The target is glyoxalase from Bacillales.

Target sequence: MELKHINLTVDNIGETREFLQTYFDFTLKTEAGKNPEVLLGKDGFILTLMQGKDVSYPKTFHIGFPQKSKEDVDNIHTSLKVAGYKVPDPKVTPHGYTFYIKAPGNFMIEVLAFI

Starting nanobody, numbered sequentially along the chain: EVQLVESGGGLVQPGGSLRLSCAASGFTISDYEMHWVRQAPGKGLEWIGRIYRSGGTEYAPSLKSLVTISRDNSKNTLYLQMNSLRAEDTATYYCVRVGAKPSGRVQIHWGQGTTVTVSS

A model of the two together, with the target as the first chain:
Amino acid sequence: MELKHINLTVDNIGETREFLQTYFDFTLKTEAGKNPEVLLGKDGFILTLMQGKDVSYPKTFHIGFPQKSKEDVDNIHTSLKVAGYKVPDPKVTPHGYTFYIKAPGNFMIEVLAFI
Amino acid sequence: EVQLVESGGGLVQPGGSLRLSCAASGFTISDYEMHWVRQAPGKGLEWIGRIYRSGGTEYAPSLKSLVTISRDNSKNTLYLQMNSLRAEDTATYYCVRVGAKPSGRVQIHWGQGTTVTVSS
Repeated sequence: MELKHINLTVDNIGETREFLQTYFDFTLKTEAGKNPEVLLGKDGFILTLMQGKDVSYPKTFHIGFPQKSKEDVDNIHTSLKVAGYKVPDPKVTPHGYTFYIKAPGNFMIEVLAFI
Repeated sequence: EVQLVESGGGLVQPGGSLRLSCAASGFTISDYEMHWVRQAPGKGLEWIGRIYRSGGTEYAPSLKSLVTISRDNSKNTLYLQMNSLRAEDTATYYCVRVGAKPSGRVQIHWGQGTTVTVSS
């Protein structure tokens, strides 16, 4: 059995969807402006974005996007930095070469390469 | 071939206004997140704002009341309106396209830049 679907409640569906499309290679399956919107990720992963109000997440909640290499982690980091996001520099950790960013939907995203 | 060509820069007096243009070719401008970024002489890059594929906009907090990003999809052109210009707004202004590519890498395309000088 595989985990193939997550729903995230956000207060700004459109902004969160555009962020995920631009930086994390999602495609929109539904028409824009629906509640929920359905996004397709790699290998048939399904992310749904549902409208909420005043949404926040526990401090340690995050979703992860493993990359093939340090270079691919750096590519995403540079793209976010150019686009005006405040992104800490990637660090070597026991899990790998990693940085975190808060998405427009208020959840944390981990971008990492295993080492 | 993707090309971004900025124009409309030049010399302007403090307190003045200026509209910069970015003519896009090789792609449809409304299909991508578009940005304006500037670099003052001897300084690092400063993000000004973005326009989403949907048409929504977002700006750097320090510039929010001074700038407006728009586009004309029929002309495939991005605009930056700047008001109440100050000497610190002297910079080269770049149009930037950001978008994912089939290889899974985020691609960044830069224009050549247009120079704005704010001086009396």

All structures here are computer models, and every effect on binding is predicted from them rather than measured.

Candidate 1 changes Y to L at position 52, R to K at 53 and S to G at 54 in the binder's CDR2, and is expected to hurt greatly relative to the start, which is the running best. Originally, Y52 hydrogen-bonds to target E15, while the backbones of residues 53 and 54 and the S54 hydroxyl bond to target E18. The variant cannot be placed reliably, so its contacts are unknown. Losing two hydroxyls and loosening the loop with glycine could both contribute.

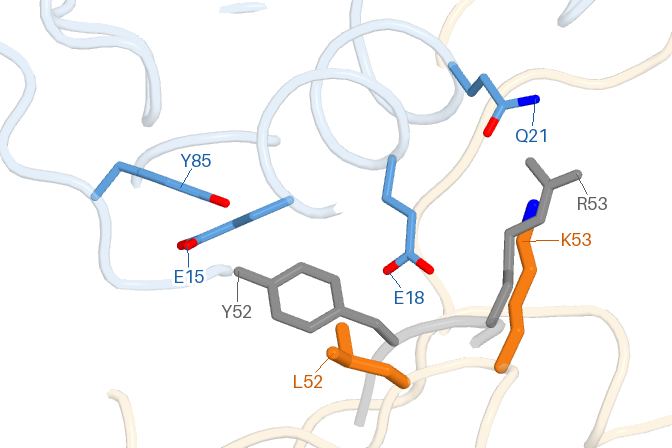
Y to L at position 52 and R to K at 53 near target E15, E18 and Q21, with old side chains gray, new ones orange and target residues blue. These views use one predicted model apiece and draw its polar contacts as dashes; only those that persist from model to model count as bonds in the text.

Candidate 2 pairs E to N at position 33 with V to H at 98, and is expected to hurt badly. In CDR1, E33 hydrogen-bonds to target Y23, and in CDR3, V98 rests against target T22 and Y23. No dependable model emerges, but asparagine may be too short for that bond, and histidine too polar for the neighboring space.

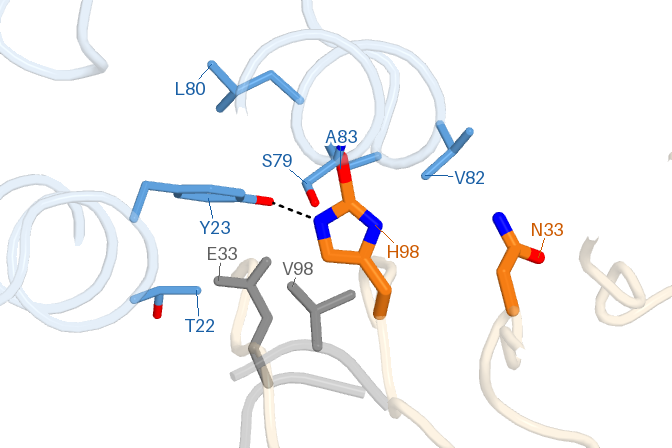
E to N at position 33 and V to H at 98, beside target T22 and Y23.

Candidate 3 combines E to A at position 33, Y to F at 52 and A to L at 100. Together they are expected to hurt greatly. The binder loses the groups that hydrogen-bond to target Y23 and E15, and gains bulk where A100 only grazes target Q21, T22 and D25. Its placement is uncertain, and no single change can be blamed.

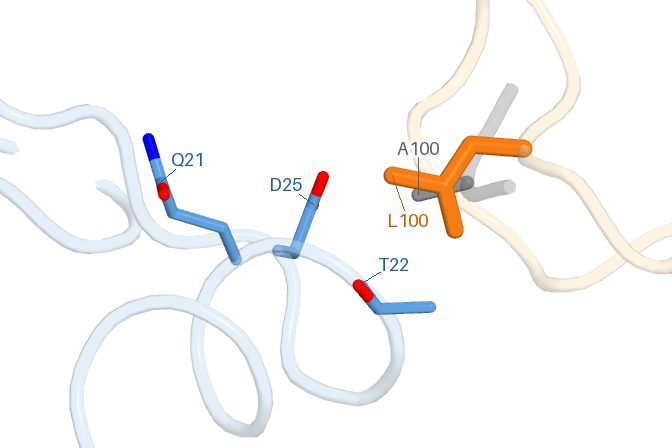
A to L at position 100, with target Q21, T22 and D25.

In candidate 4, I to T at position 108 is expected to hurt severely on its own. Either side chain at this CDR3 position touches target S79. Elsewhere, binder V106 gains contact with target I76 but loses its backbone hydrogen bond to N75, and binder Y52 and R105 lose their packing against target E15 and E71, respectively. The larger, nonpolar isoleucine may help seat the whole loop on this helix.

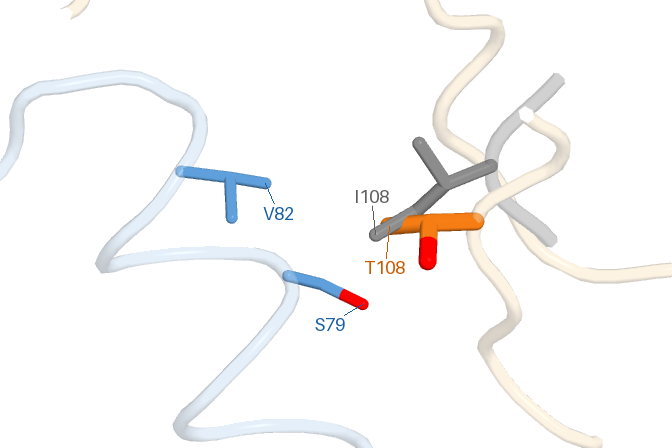
I to T at position 108, with target S79 and V82.

Candidate 5, with R to S at position 53 and I to Y at 108, is expected to hurt greatly. R53 bonds to target E18 through its backbone, which serine could also do, whereas tyrosine may crowd the spot where I108 meets target S79. This remains a guess, since the changes come together and the resulting complex is poorly defined.

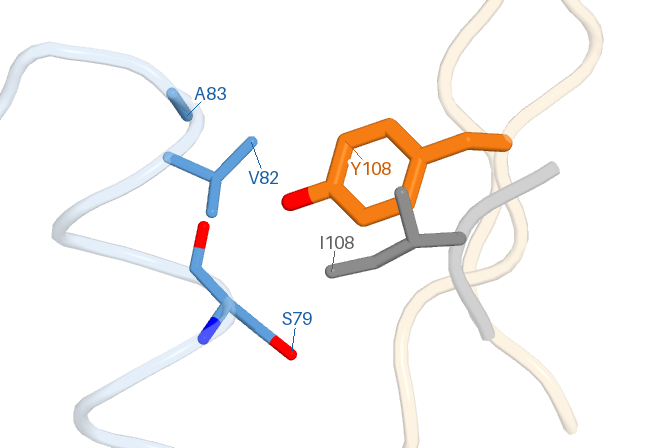
I to Y at position 108, near target S79, V82 and A83.

Candidate 6 changes Y to F at position 52 and K to D at 101, and is expected to make little difference. F52 still lies against target E18 but loses the E15 contacts, and D101 in CDR3 gives up lysine's faint touch on target D25. Binder R105 also parts from target E71, and binder V106 loses its bond to target N75. The Y52 hydroxyl thus seems dispensable in this pairing. The start remains the running best.

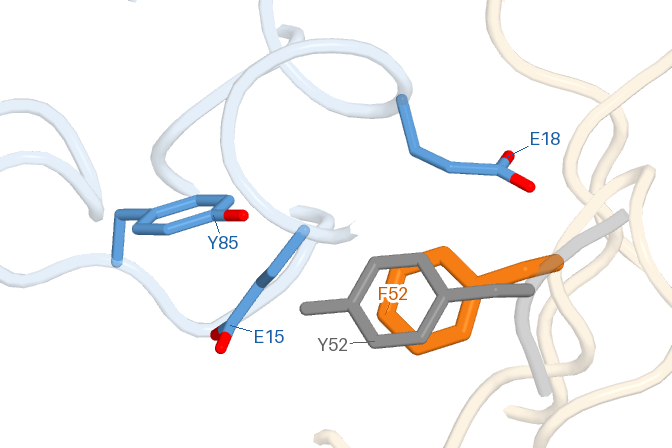
Y to F at position 52, with target E15, E18 and Y85.

Candidate 7 brings R to K at position 50 and V to E at 96, a pair expected to hurt badly. R50 in CDR2 hydrogen-bonds to both the target's A83 backbone and Y85, while binder V96 just brushes target V82. With no trustworthy structure, two explanations remain open: lysine may not reproduce arginine's branched bonding, and glutamate may bury a charge near a nonpolar surface.

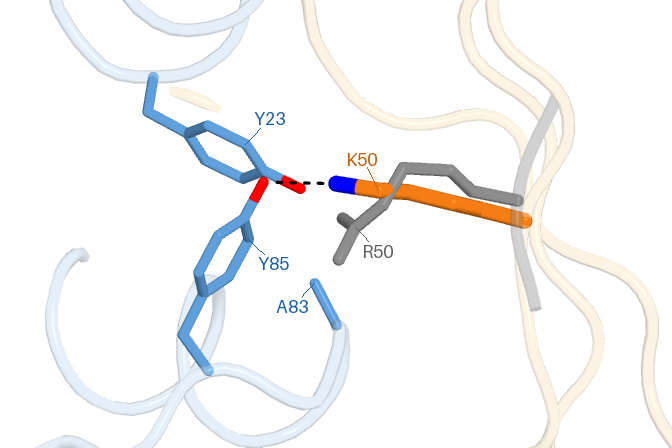
R to K at position 50, with target Y23, A83 and Y85.

In candidate 8, R to S at position 50, R to K at 105 and I to Y at 108 are expected to hurt greatly. These disturb the bonds to target A83 and Y85, the salt bridges to target E71 and D72, and the contact with target S79, respectively. The new arrangement is unresolved. Lysine keeps the charge, but serine is probably too short and tyrosine may be too large.

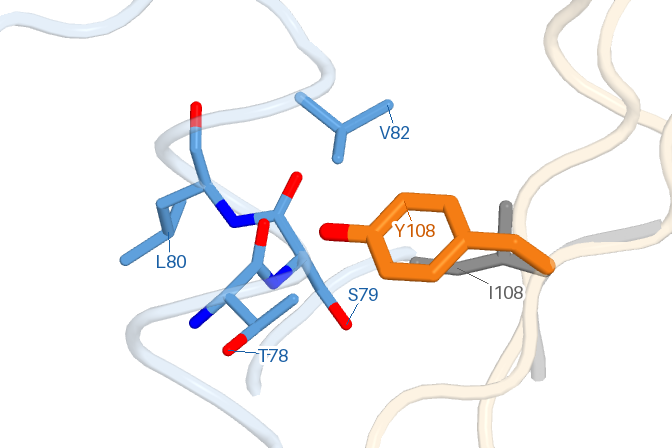
I to Y at position 108, laid onto the earlier design's pose, near target T78, S79 and V82.

Candidate 9 changes only R to Y at position 105, which is expected to hurt. The CDR3 arginine forms salt bridges with target E71 and D72, whereas tyrosine merely leans on D72. Binder I108 gains contact with target V82, but the packing of Y52 against target E15 and the bond from V106 to target N75 disappear. The acidic pair appears to prefer a positive partner.

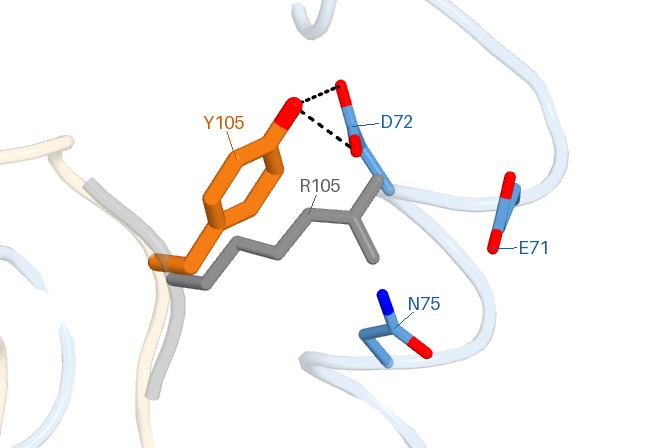
R to Y at position 105, with target E71, D72 and N75.

Candidate 10 carries R to N at position 53, G to R at 104 and R to E at 105, and is expected to hurt severely. Glutamate would face target E71 and D72 with a like charge, and arginine adds bulk where G104 skims target D25. The backbone bond from position 53 to target E18 could survive in principle. Repulsion is plausible, although the model is too uncertain to show it.

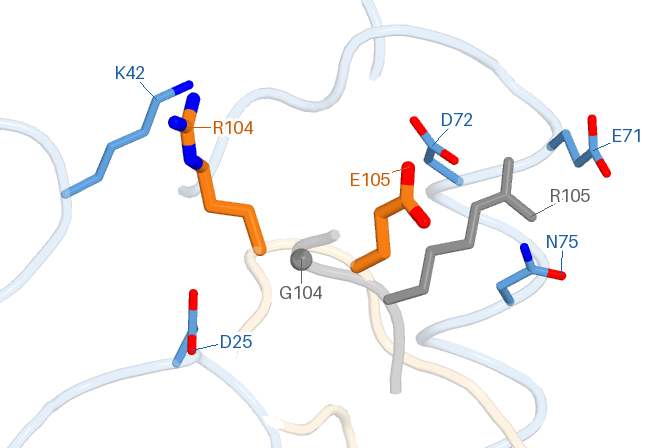
G to R at position 104 and R to E at 105, near target D25, E71 and D72.

Candidate 11 changes V to I at position 98 and A to P at 100, and is expected to help. Where V98 touches target T22 and Y23, I98 keeps Y23 and reaches target V82 and A83. P100, like alanine, only skims target Q21 and T22. Isoleucine may better fill the nonpolar space between the helices, and proline may stiffen CDR3, but their effects are not separated. Both carry forward in the new running best.

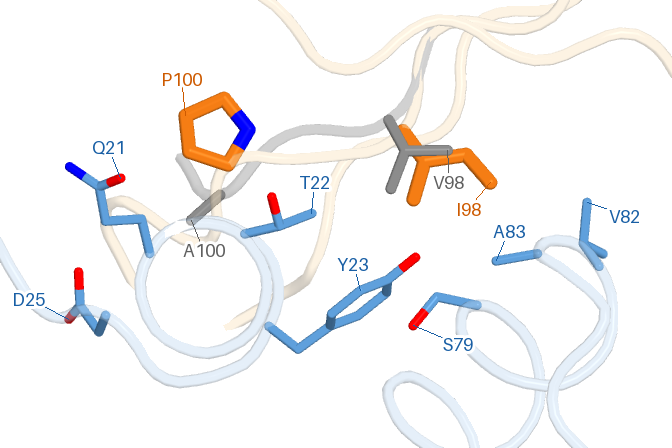
V to I at position 98 and A to P at 100, with target T22, Y23, V82 and A83.

For candidate 12, Y to F at position 32 is expected to be roughly neutral. Neither ring at this CDR1 position keeps a consistent contact with the target, so the hydroxyl probably contributes little. The change is not kept.

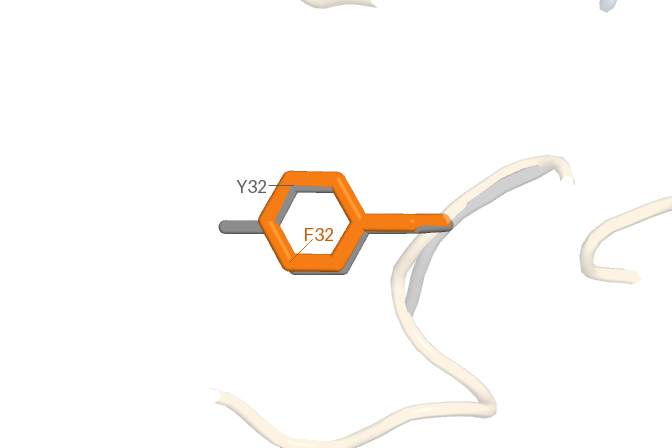
Y to F at position 32, with no target residue close enough to be drawn.

Candidate 13 combines G to S at position 56, P to M at 100 and K to D at 101, which are expected to help. M100 lies along target T22, Y23, F24 and D25, a fuller contact than proline makes. Position 56 stays clear of the target, and D101 drops lysine's glancing contacts. Binder E33 no longer sits near the like charge of target E18, while binder R105 loses its packing against target E71. The contacts cannot assign the credit, and all three changes enter the running best.

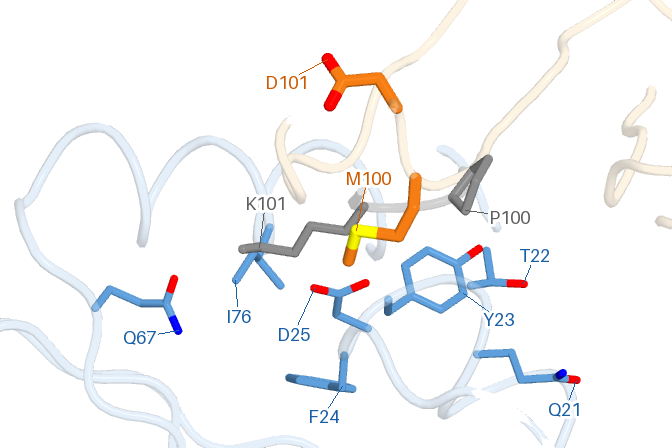
P to M at position 100 and K to D at 101, with target T22, Y23, F24 and D25.

Candidate 14, with R to D at position 50 and R to V at 53, is expected to hurt greatly. In the running best, R53 forms a salt bridge with target E18 and a hydrogen bond with Q21, while R50 holds target A83 and Y85. The variant finds no convincing orientation. Shorter side chains probably forfeit these bonds, and the more negative loop may suit the acidic helix poorly.

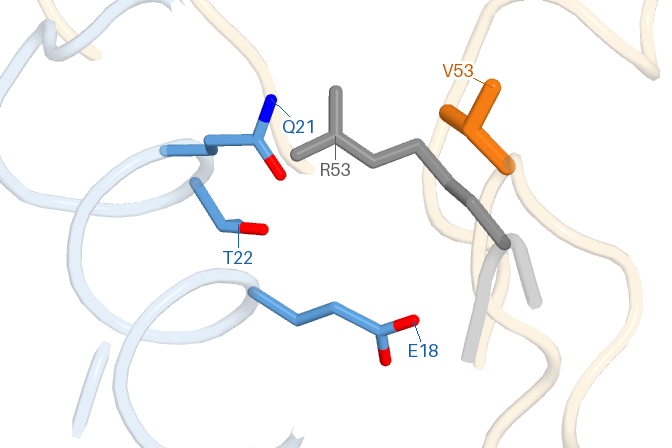
R to V at position 53, with target E18, Q21 and T22.

Candidate 15 changes M to P at position 100 and is expected to help, becoming the running best. Proline keeps target T22 and D25 but gives up Y23 and F24. Target T22 gains a hydrogen bond from binder R53 and contact with binder I98. Against that, the S54 side chain loses its bond to target E18, V106 leaves target S79, and E33 again approaches target E18. These mixed contacts do not clearly explain the gain, though proline may favor a useful loop shape. The design differs from candidate 11 only by S56 and D101, suggesting that one or both help despite making no stable contact in candidate 13.

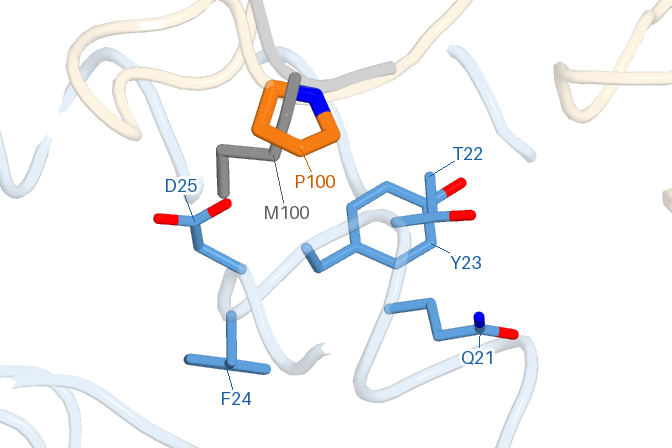
M to P at position 100, with target T22, Y23, F24 and D25.

In candidate 16, H to R at position 35 and R to N at 50 are expected to hurt badly. H35 in CDR1 sits against target A83, whose backbone accepts a hydrogen bond from R50. The variant's position is unreliable, but arginine may overfill the first site while asparagine falls short at the second.

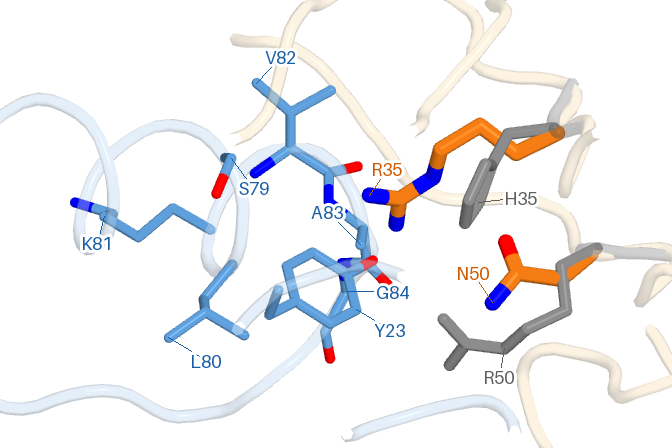
H to R at position 35 and R to N at 50, laid onto the earlier design's pose, near target V82, A83 and G84.

Candidate 17 changes H to Y at position 35, R to N at 53 and I to V at 98, and is expected to hurt greatly. Y35 still meets target A83. N53 keeps the backbone bond to target E18 but loses the salt bridge, the bond to target T22 and the contact with Q21. V98 no longer reaches target A83, and I108 leaves target V82. The losses at 53 and 98 are plausible causes, although tyrosine's bulk may also matter.

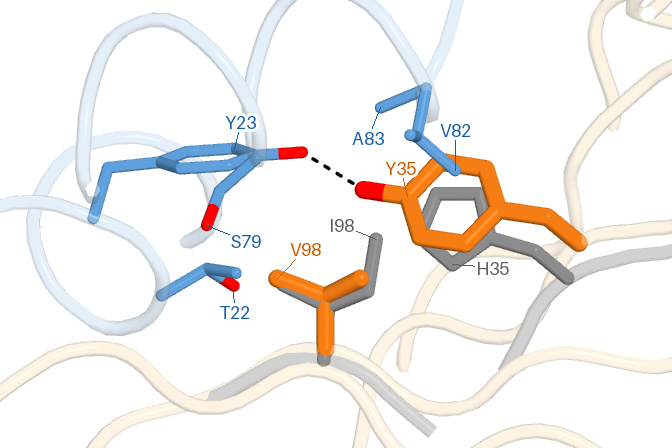
H to Y at position 35 and I to V at 98, with target T22, Y23, V82 and A83.

The overall best is candidate 15, which carries G to S at position 56, V to I at 98, A to P at 100 and K to D at 101. Together these are expected to help greatly relative to the start, and the interface is modelled with confidence.

Its sequence is: EVQLVESGGGLVQPGGSLRLSCAASGFTISDYEMHWVRQAPGKGLEWIGRIYRSGSTEYAPSLKSLVTISRDNSKNTLYLQMNSLRAEDTATYYCVRIGPDPSGRVQIHWGQGTTVTVSS

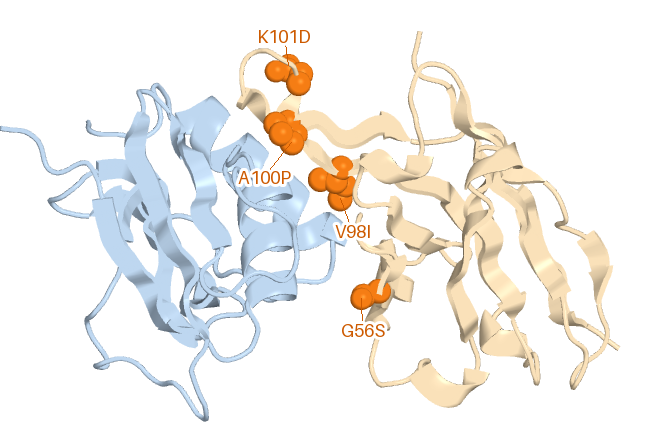
The whole final complex, with the target pale blue, the binder pale orange and side chains that differ from the start as orange spheres.

The predictions favor a binder that covers target Y23, S79, V82 and A83 with well-fitted nonpolar side chains, supplied by I98, V106, I108 and the framework residues W47 and W110. Around these, they favor long, positive hydrogen-bond donors: R50 for target A83 and Y85, R53 for target E18 and T22, and R105 for target D72. Binder E33 bonds to target T22 and Y23, H35 meets target A83, and an aromatic ring at 52 lies against target E18. Proline is preferred to methionine at 100, alongside S56 and D101.

Single changes argue against threonine at 108 and tyrosine at 105. Combined changes argue, less specifically, against shortening residues 33, 50 or 53, adding bulk at 35 or 108, and turning a negative charge toward target E71 and D72.